Scientist: The target is a bacterial glutaredoxin: MNVQERIKQQVNSHKVVLYMKGTPQFPQCGFSANAVNILKACGVTDFFSVNVLEDPEIRQGIKEYAQWPTIPQLYVNGEFIGGSDIMTEMYQKGELQKLLESAKAV

The starting design is a 73-residue minibinder: MLRLFIRVRNGKEMIEYIKKFIGREVKVIIEILGGSIEGDELNIRLYAYDEDDLLSVYYMIERKLRRLEREKR

A model of the two together, with the target as the first chain:
């Protein structure tokens, strides 16, 4: 299975999928830590995380999959939502909370 | 090692802002080349082994600069 097919399977396997550096318990980057904190603030504590530091093919492949050059990357119901900065902006506007609620992720 | 040069405003606040996001596994080195930390402009060079680390910091700086410009108006 090529890396793009693996990513497609991952993002469709759970309601909320976060590609990040590290784990939710031990984020290894401030951007990834910010993404985790935002999800927790939205009431999402049971999301699927993929630690790209453990899988260089996924790390590069996820950037191609979403056409998005940075980590972290948030997926909801298989759709790319954004990275750390987009999550922050959506959270500040209340838009992320509404998205996650409509997806039954909270 | 990848390198990117950037001119930033509000240098002291910008450096503190960047430090909040550089963690244990993000290898981004900030080199101050010139300018005044308390002045309007600070010239910095970013070094990163990985492009996504470099771009993450670069885009973070750009967004902060845009916000500071709006607050100045």
């Amino acid at each position: 299975m090529n890396v793009q097919e693996r990513i497609k399977q991952q993002v469709n396997s759970h309601k909320v999928v976060l590609y990040m550096k590290g784990t939710p318990q031990f984020p290894q980057c401030g951007f990834s830590a910010n993404a985790v904190n935002i999800l927790k603030a939205c009431g999402v504590t049971d999301f699927f995380s993929v630690n790209v530091l453990e899988d260089p093919e996924i790390r590069q492949g996820i950037k191609e999959y979403a056409q998005w050059p940075t980590i972290p990357q948030l997926y909801v119901n298989g759709e790319f939502i954004g990275g750390s900065d987009i999550m922050t902006e959506m959270y500040q506007k209340g838009e992320l909370q509404k998205l996650l609620e409509s997806a039954k992720a909270v | 090692m990848l390198r990117l040069f950037i001119r930033v405003r509000n240098g002291k606040e910008m450096i503190e802002y960047i430090k909040k996001f550089i963690g244990r596994e993000v290898k981004v080195i900030i080199e101050i080349l010139g300018g005044s930390i308390e002045g309007d402009e600070l010239n910095i060079r970013l070094y990163a082994y990985d492009e996504d680390d470099l771009l993450s910091v670069y885009y973070m700086i750009e967004r902060k600069l845009r916000r500071l410009e709006r607050e100045k108006r």

What is the site like?

Colleague: The target offers nonpolar surface at Phe31 and Pro69, positive charges at Lys21, Arg59 and Lys63, and a helix carrying Asp85, Thr88, Glu89 and Gln92. All structures and binding effects here are inferred by computation rather than observed.

Scientist: Is the binder worse with proline in place of Gly23?

Colleague: No, it is predicted to bind better, and becomes the working design. The start has no reliable placement on the target, whereas Pro23, in a loop, rests against the target's Gly30 and Phe31. Proline probably stiffens the loop while adding nonpolar surface.

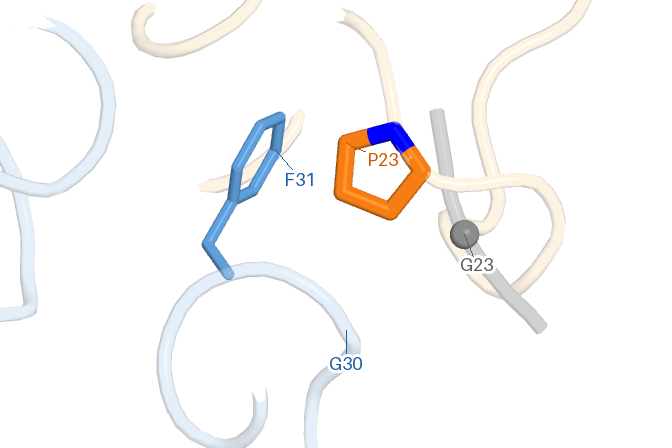
Proline in place of Gly23 near target Gly30 and Phe31, with the old binder laid onto the new pose (old residue gray, new orange, target blue). In every panel, a dashed line is a polar contact in that particular model; the discussion ignores those that don't recur across predictions.

Scientist: Would tryptophan in place of Asp52 be a step backward?

Colleague: Yes, predicted binding worsens greatly. Asp52, in the binder's second helix, forms salt bridges with the target's Lys21, Arg59 and Lys63. Bulky, neutral tryptophan cannot replace them, and no convincing complex emerges.

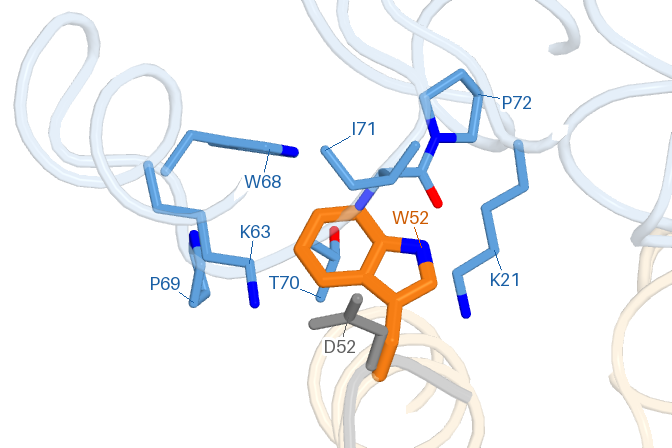
Tryptophan in place of Asp52, laid onto the earlier pose, near target Lys21, Lys63, Trp68 and Pro69.

Scientist: Is glutamine in place of Asp52 favourable or unfavourable?

Colleague: Strongly unfavourable in the prediction, again without a dependable pose. Glutamine is polar and much smaller than tryptophan, so the shared problem seems to be losing the negative charge. Asp52 stays.

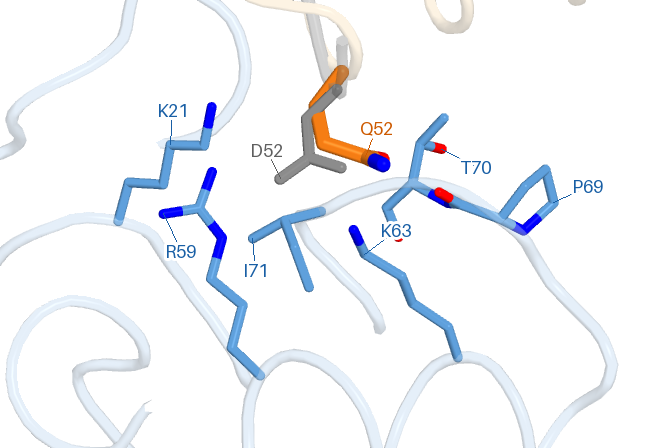
Glutamine in place of Asp52, laid onto the earlier pose, near target Lys21, Arg59 and Lys63.

Scientist: How would you classify threonine in place of Phe21: affinity-enhancing, affinity-reducing or neutral?

Colleague: Neutral, as modelled, and it is not adopted. Phe21, in the first helix, lies against the target's Thr88 and Gln92. Threonine makes no lasting contact, but the binder's Ile22 now meets target Phe31, which may compensate.

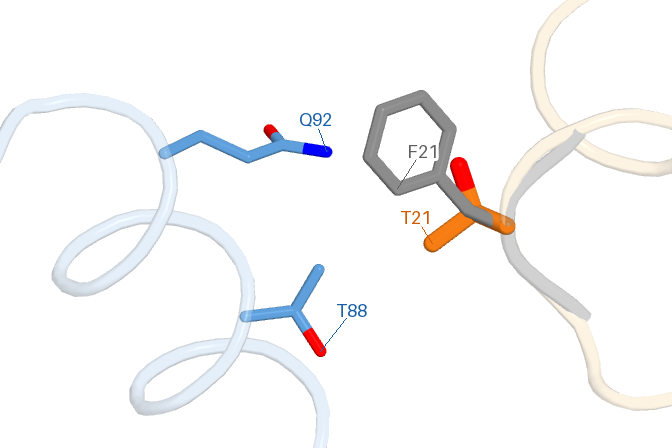
Threonine in place of Phe21, near target Thr88 and Gln92.

Scientist: Should phenylalanine in place of Tyr59 go into affinity maturation?

Colleague: It is optional; predicted binding seems unaffected. Either ring on the second helix sits against the target's Pro69, suggesting that the hydroxyl adds little here. The working design keeps tyrosine.

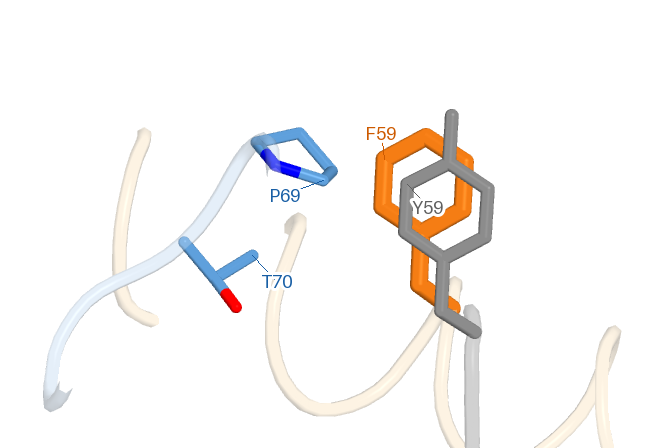
Phenylalanine in place of Tyr59, near target Pro69 and Thr70.

Scientist: Is the variant with lysine in place of Val26 predicted to be the better binder?

Colleague: No, predicted far worse. Val26, in a loop, touches the target's Phe31, and with lysine the binder has no trustworthy placement. A long, charged side chain probably suits that aromatic patch less well than compact, nonpolar valine.

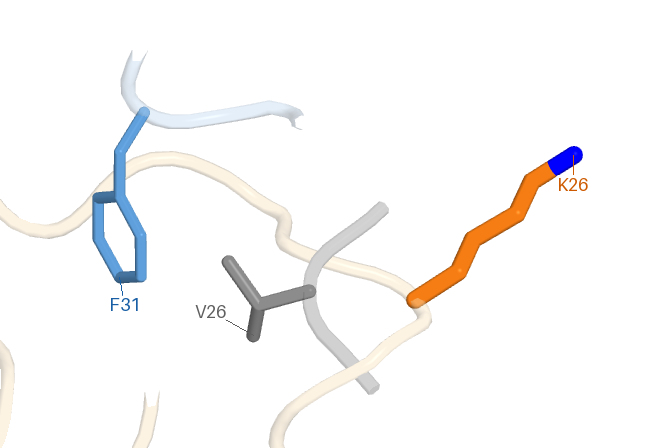
Lysine in place of Val26, near target Phe31.

Scientist: Is the binder worse with arginine in place of Lys72?

Colleague: No, it is expected to bind about the same, and lysine stays. Both residues are positive, and neither consistently reaches the target from this loop at the chain's end.

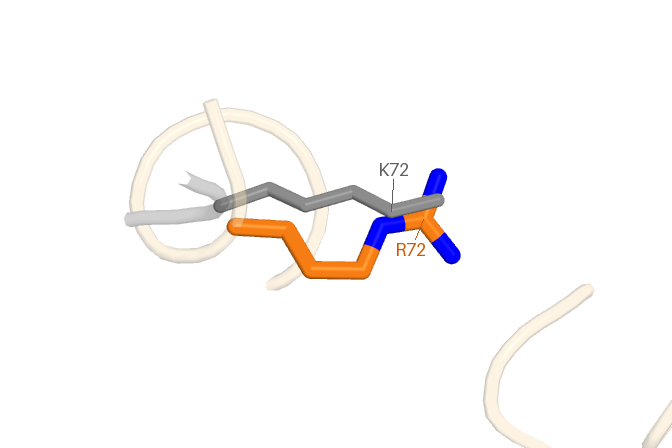
Arginine in place of Lys72, with no target residue near enough to draw.

Scientist: Would tryptophan in place of Asp53 set the binder back?

Colleague: Yes, computed binding worsens sharply. Asp53, on the second helix, pairs with the target's Lys21, while the variant has no credible bound arrangement. Lost charge, added bulk or both could be responsible.

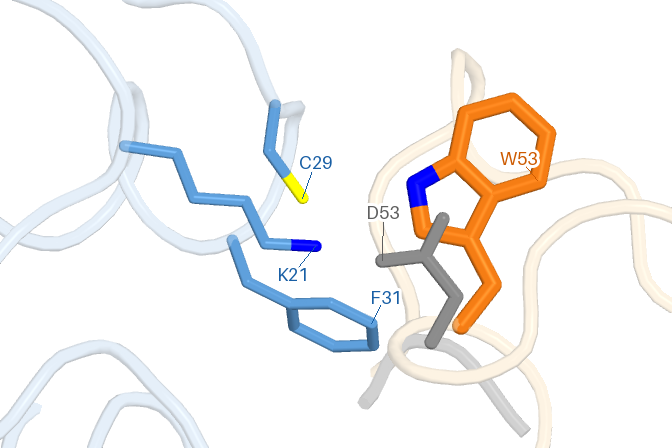
Tryptophan in place of Asp53, near target Lys21, Cys29 and Phe31.

Scientist: Is tyrosine in place of Phe21 favourable or unfavourable?

Colleague: Favourable, by prediction, and it joins Pro23 in the working design. Phenylalanine leans on the target's Thr88 and Gln92, whereas tyrosine only grazes Gln92. Elsewhere, the backbones of binder Glu25 and target Gly30 gain a hydrogen bond. The loop may settle better, but tyrosine's own contacts do not explain the gain.

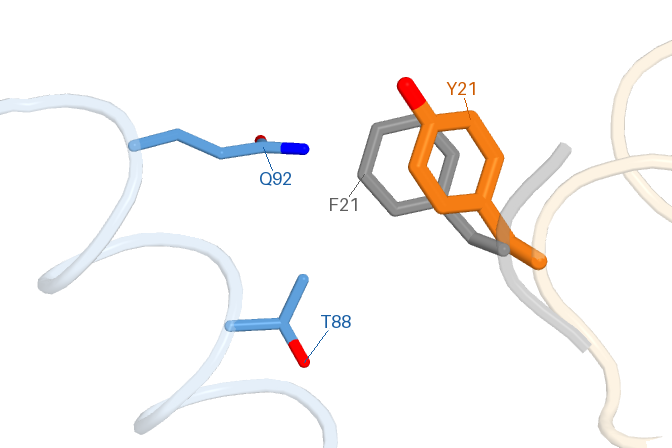
Tyrosine in place of Phe21, near target Thr88 and Gln92.

Scientist: How would you classify leucine in place of Met60?

Colleague: Affinity-reducing, as modelled. From the second helix, methionine spans the target's Phe31 and Asp85, while leucine keeps only Asp85. The branched side chain probably lacks methionine's flexible reach, so Met60 remains.

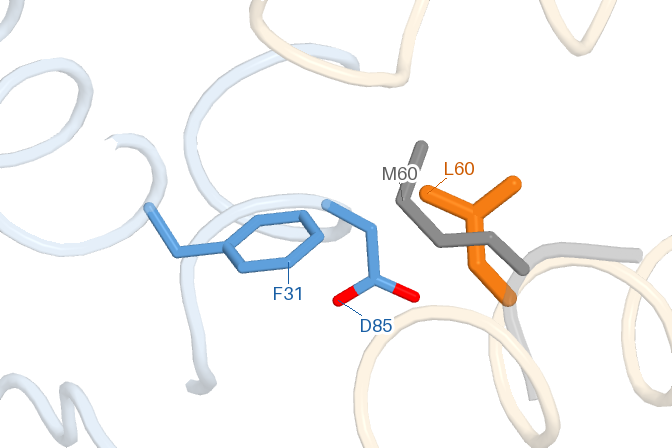
Leucine in place of Met60, near target Phe31 and Asp85.

Scientist: Should glutamine in place of Asp53 go into affinity maturation?

Colleague: No, it is predicted to undermine binding severely. Glutamine cannot form the salt bridge to target Lys21, and no reliable pose remains. Since a modest side chain fails as tryptophan does, charge appears to matter beyond bulk.

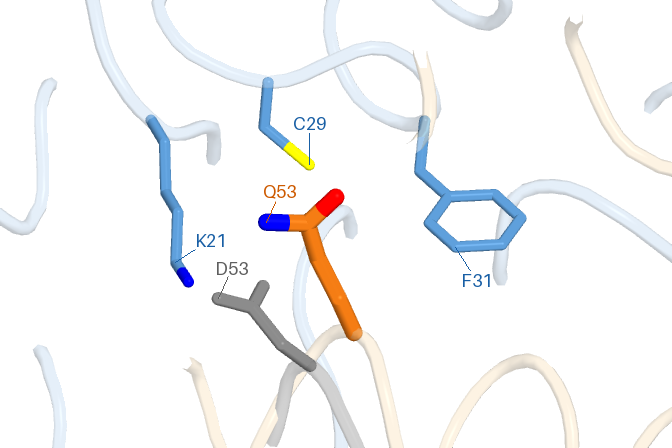
Glutamine in place of Asp53, near target Lys21, Cys29 and Phe31.

Scientist: Is threonine in place of Ser56 predicted to give the better binder?

Colleague: No, predicted worse, so serine stays. Both contact the target's Phe31 and Thr70 from the second helix. Binder Tyr21 gains contact with target Gln92, and binder Val26 with target Gly30, but binder Glu25 loses its backbone hydrogen bond. The extra methyl may shift a close fit.

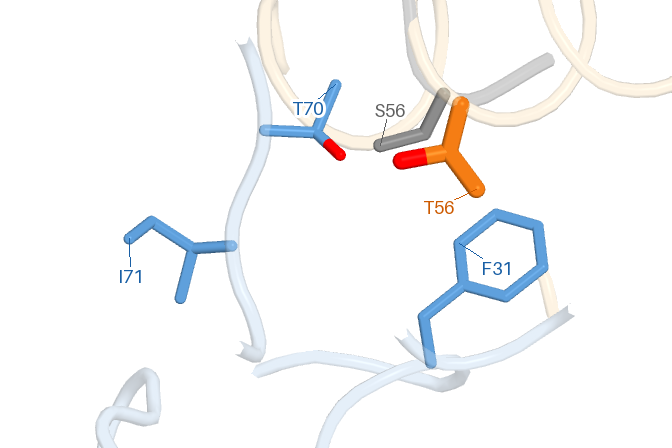
Threonine in place of Ser56, near target Phe31, Thr70 and Ile71.

Scientist: Is the binder worse with isoleucine in place of Leu55?

Colleague: Yes, it is expected to bind far worse. Leu55, also on the second helix, nestles against the target's Pro69; isoleucine merely brushes target Thr70. Again target Gly30 gains contact with binder Val26 and loses its backbone bond to binder Glu25. Branching nearer the backbone seems to spoil the fit, so leucine remains.

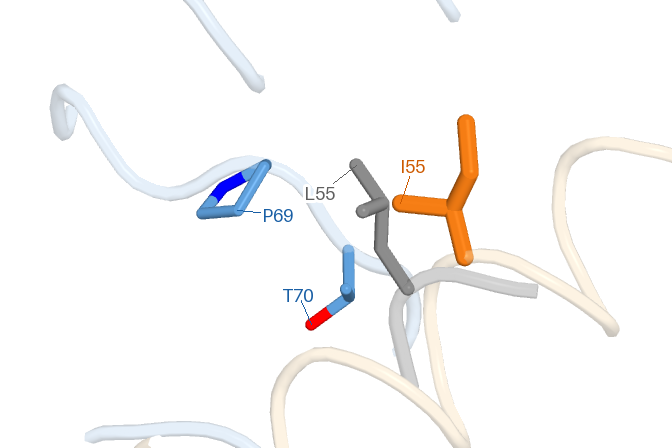
Isoleucine in place of Leu55, near target Pro69 and Thr70.

Scientist: Would alanine in place of Val57 be a step backward?

Colleague: No, a large predicted step forward, and the mutation enters the working design. Valine on the second helix presses against the target's Phe31, which alanine scarcely reaches. Binder Glu25 now touches target Cys29 and exchanges its backbone-to-backbone bond for another hydrogen bond to the backbone of target Gly30. Binder Tyr59 also gains target Thr70.

There are losses too: binder Met60 leaves target Phe31, and binder Arg67 loses its salt bridge to target Glu89. Small, helix-friendly alanine may let the whole binder seat better.

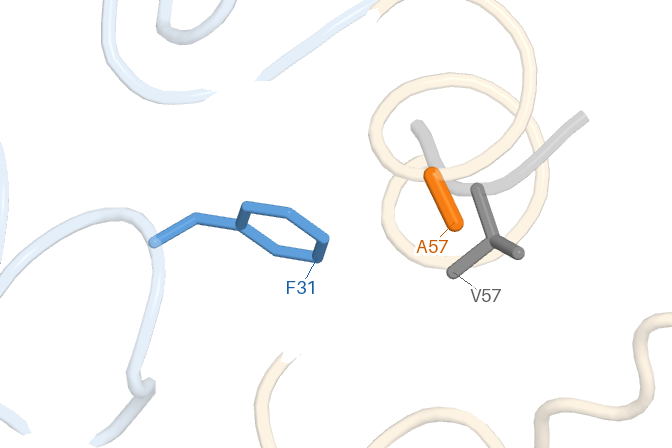
Alanine in place of Val57, near target Phe31.

Scientist: Is leucine in place of Arg70 favourable or unfavourable?

Colleague: Neither; the prediction looks neutral, and arginine stays. Late in the second helix, Arg70 pairs with the target's Glu89 but lies near its positive Lys93. Leucine holds no contact, and binder Arg67 also stops touching Glu89. Losing an attraction and a repulsion together may roughly cancel.

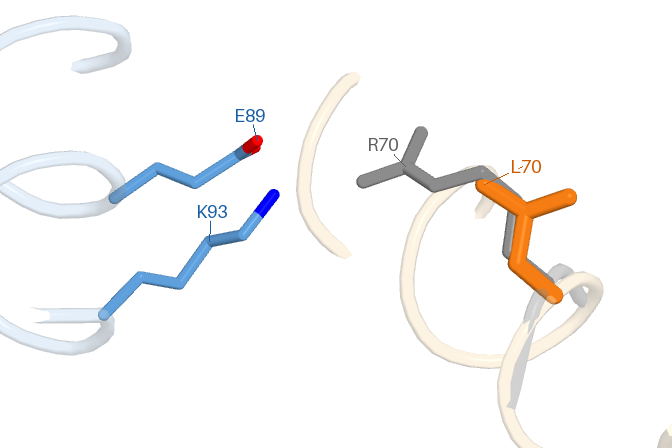
Leucine in place of Arg70, near target Glu89 and Lys93.

Scientist: How would you classify tyrosine in place of Asp53?

Colleague: Strongly affinity-reducing, as computed. Aspartate now touches target Phe31 as well as pairing with target Lys21. Tyrosine meets the target's Cys29 and Phe31 but gives up the salt bridge. The binder's Glu25, Asp52 and Ser56 also lose packing against target Cys29, Lys63 and Thr70, respectively. Aromatic contact apparently cannot replace the charge.

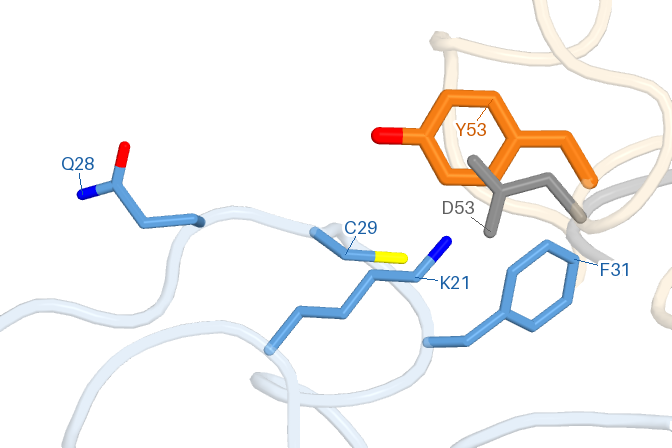
Tyrosine in place of Asp53, near target Lys21, Gln28, Cys29 and Phe31.

Scientist: Which design is best overall?

Colleague: The one carrying Tyr21, Pro23 and Ala57, predicted to bind far better than the start: MLRLFIRVRNGKEMIEYIKKYIPREVKVIIEILGGSIEGDELNIRLYAYDEDDLLSAYYMIERKLRRLEREKR

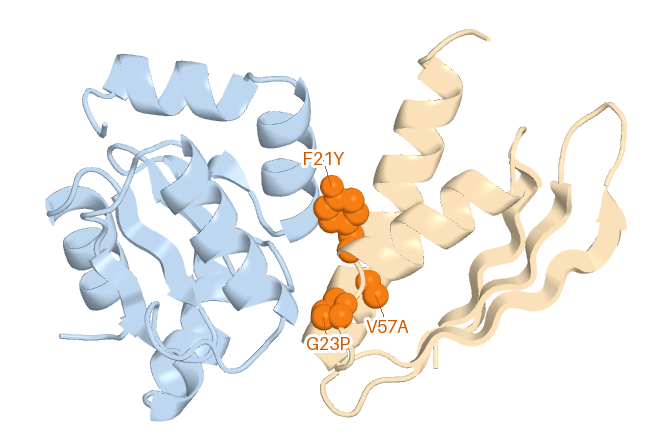
The whole final complex, target pale blue and binder pale orange, with side chains that differ from the start as orange spheres.

Scientist: What does this target want from a binder?

Colleague: The predictions favour negative charge facing the target's Lys21, Arg59 and Lys63. The binder's Asp52 and Asp53 supply it, alongside the untested Asp50. Around target Phe31, they favour compact binder residues: Pro23 and Val26 in the loop, Ser56 and Ala57 on the helix. Binder Leu55 and an aromatic ring at position 59 cover target Pro69.

Along the target's helix, flexible binder Met60 lies against target Ser84, Asp85 and Thr88, while binder Tyr21 ends up touching Thr88 and hydrogen bonding to target Gln92. Binder Arg63, also untested, pairs with target Asp85 and Glu89.

The predictions argue against neutralising binder positions 52 or 53, putting lysine at 26 or leucine at 60, and branching close to the backbone at 55 through 57.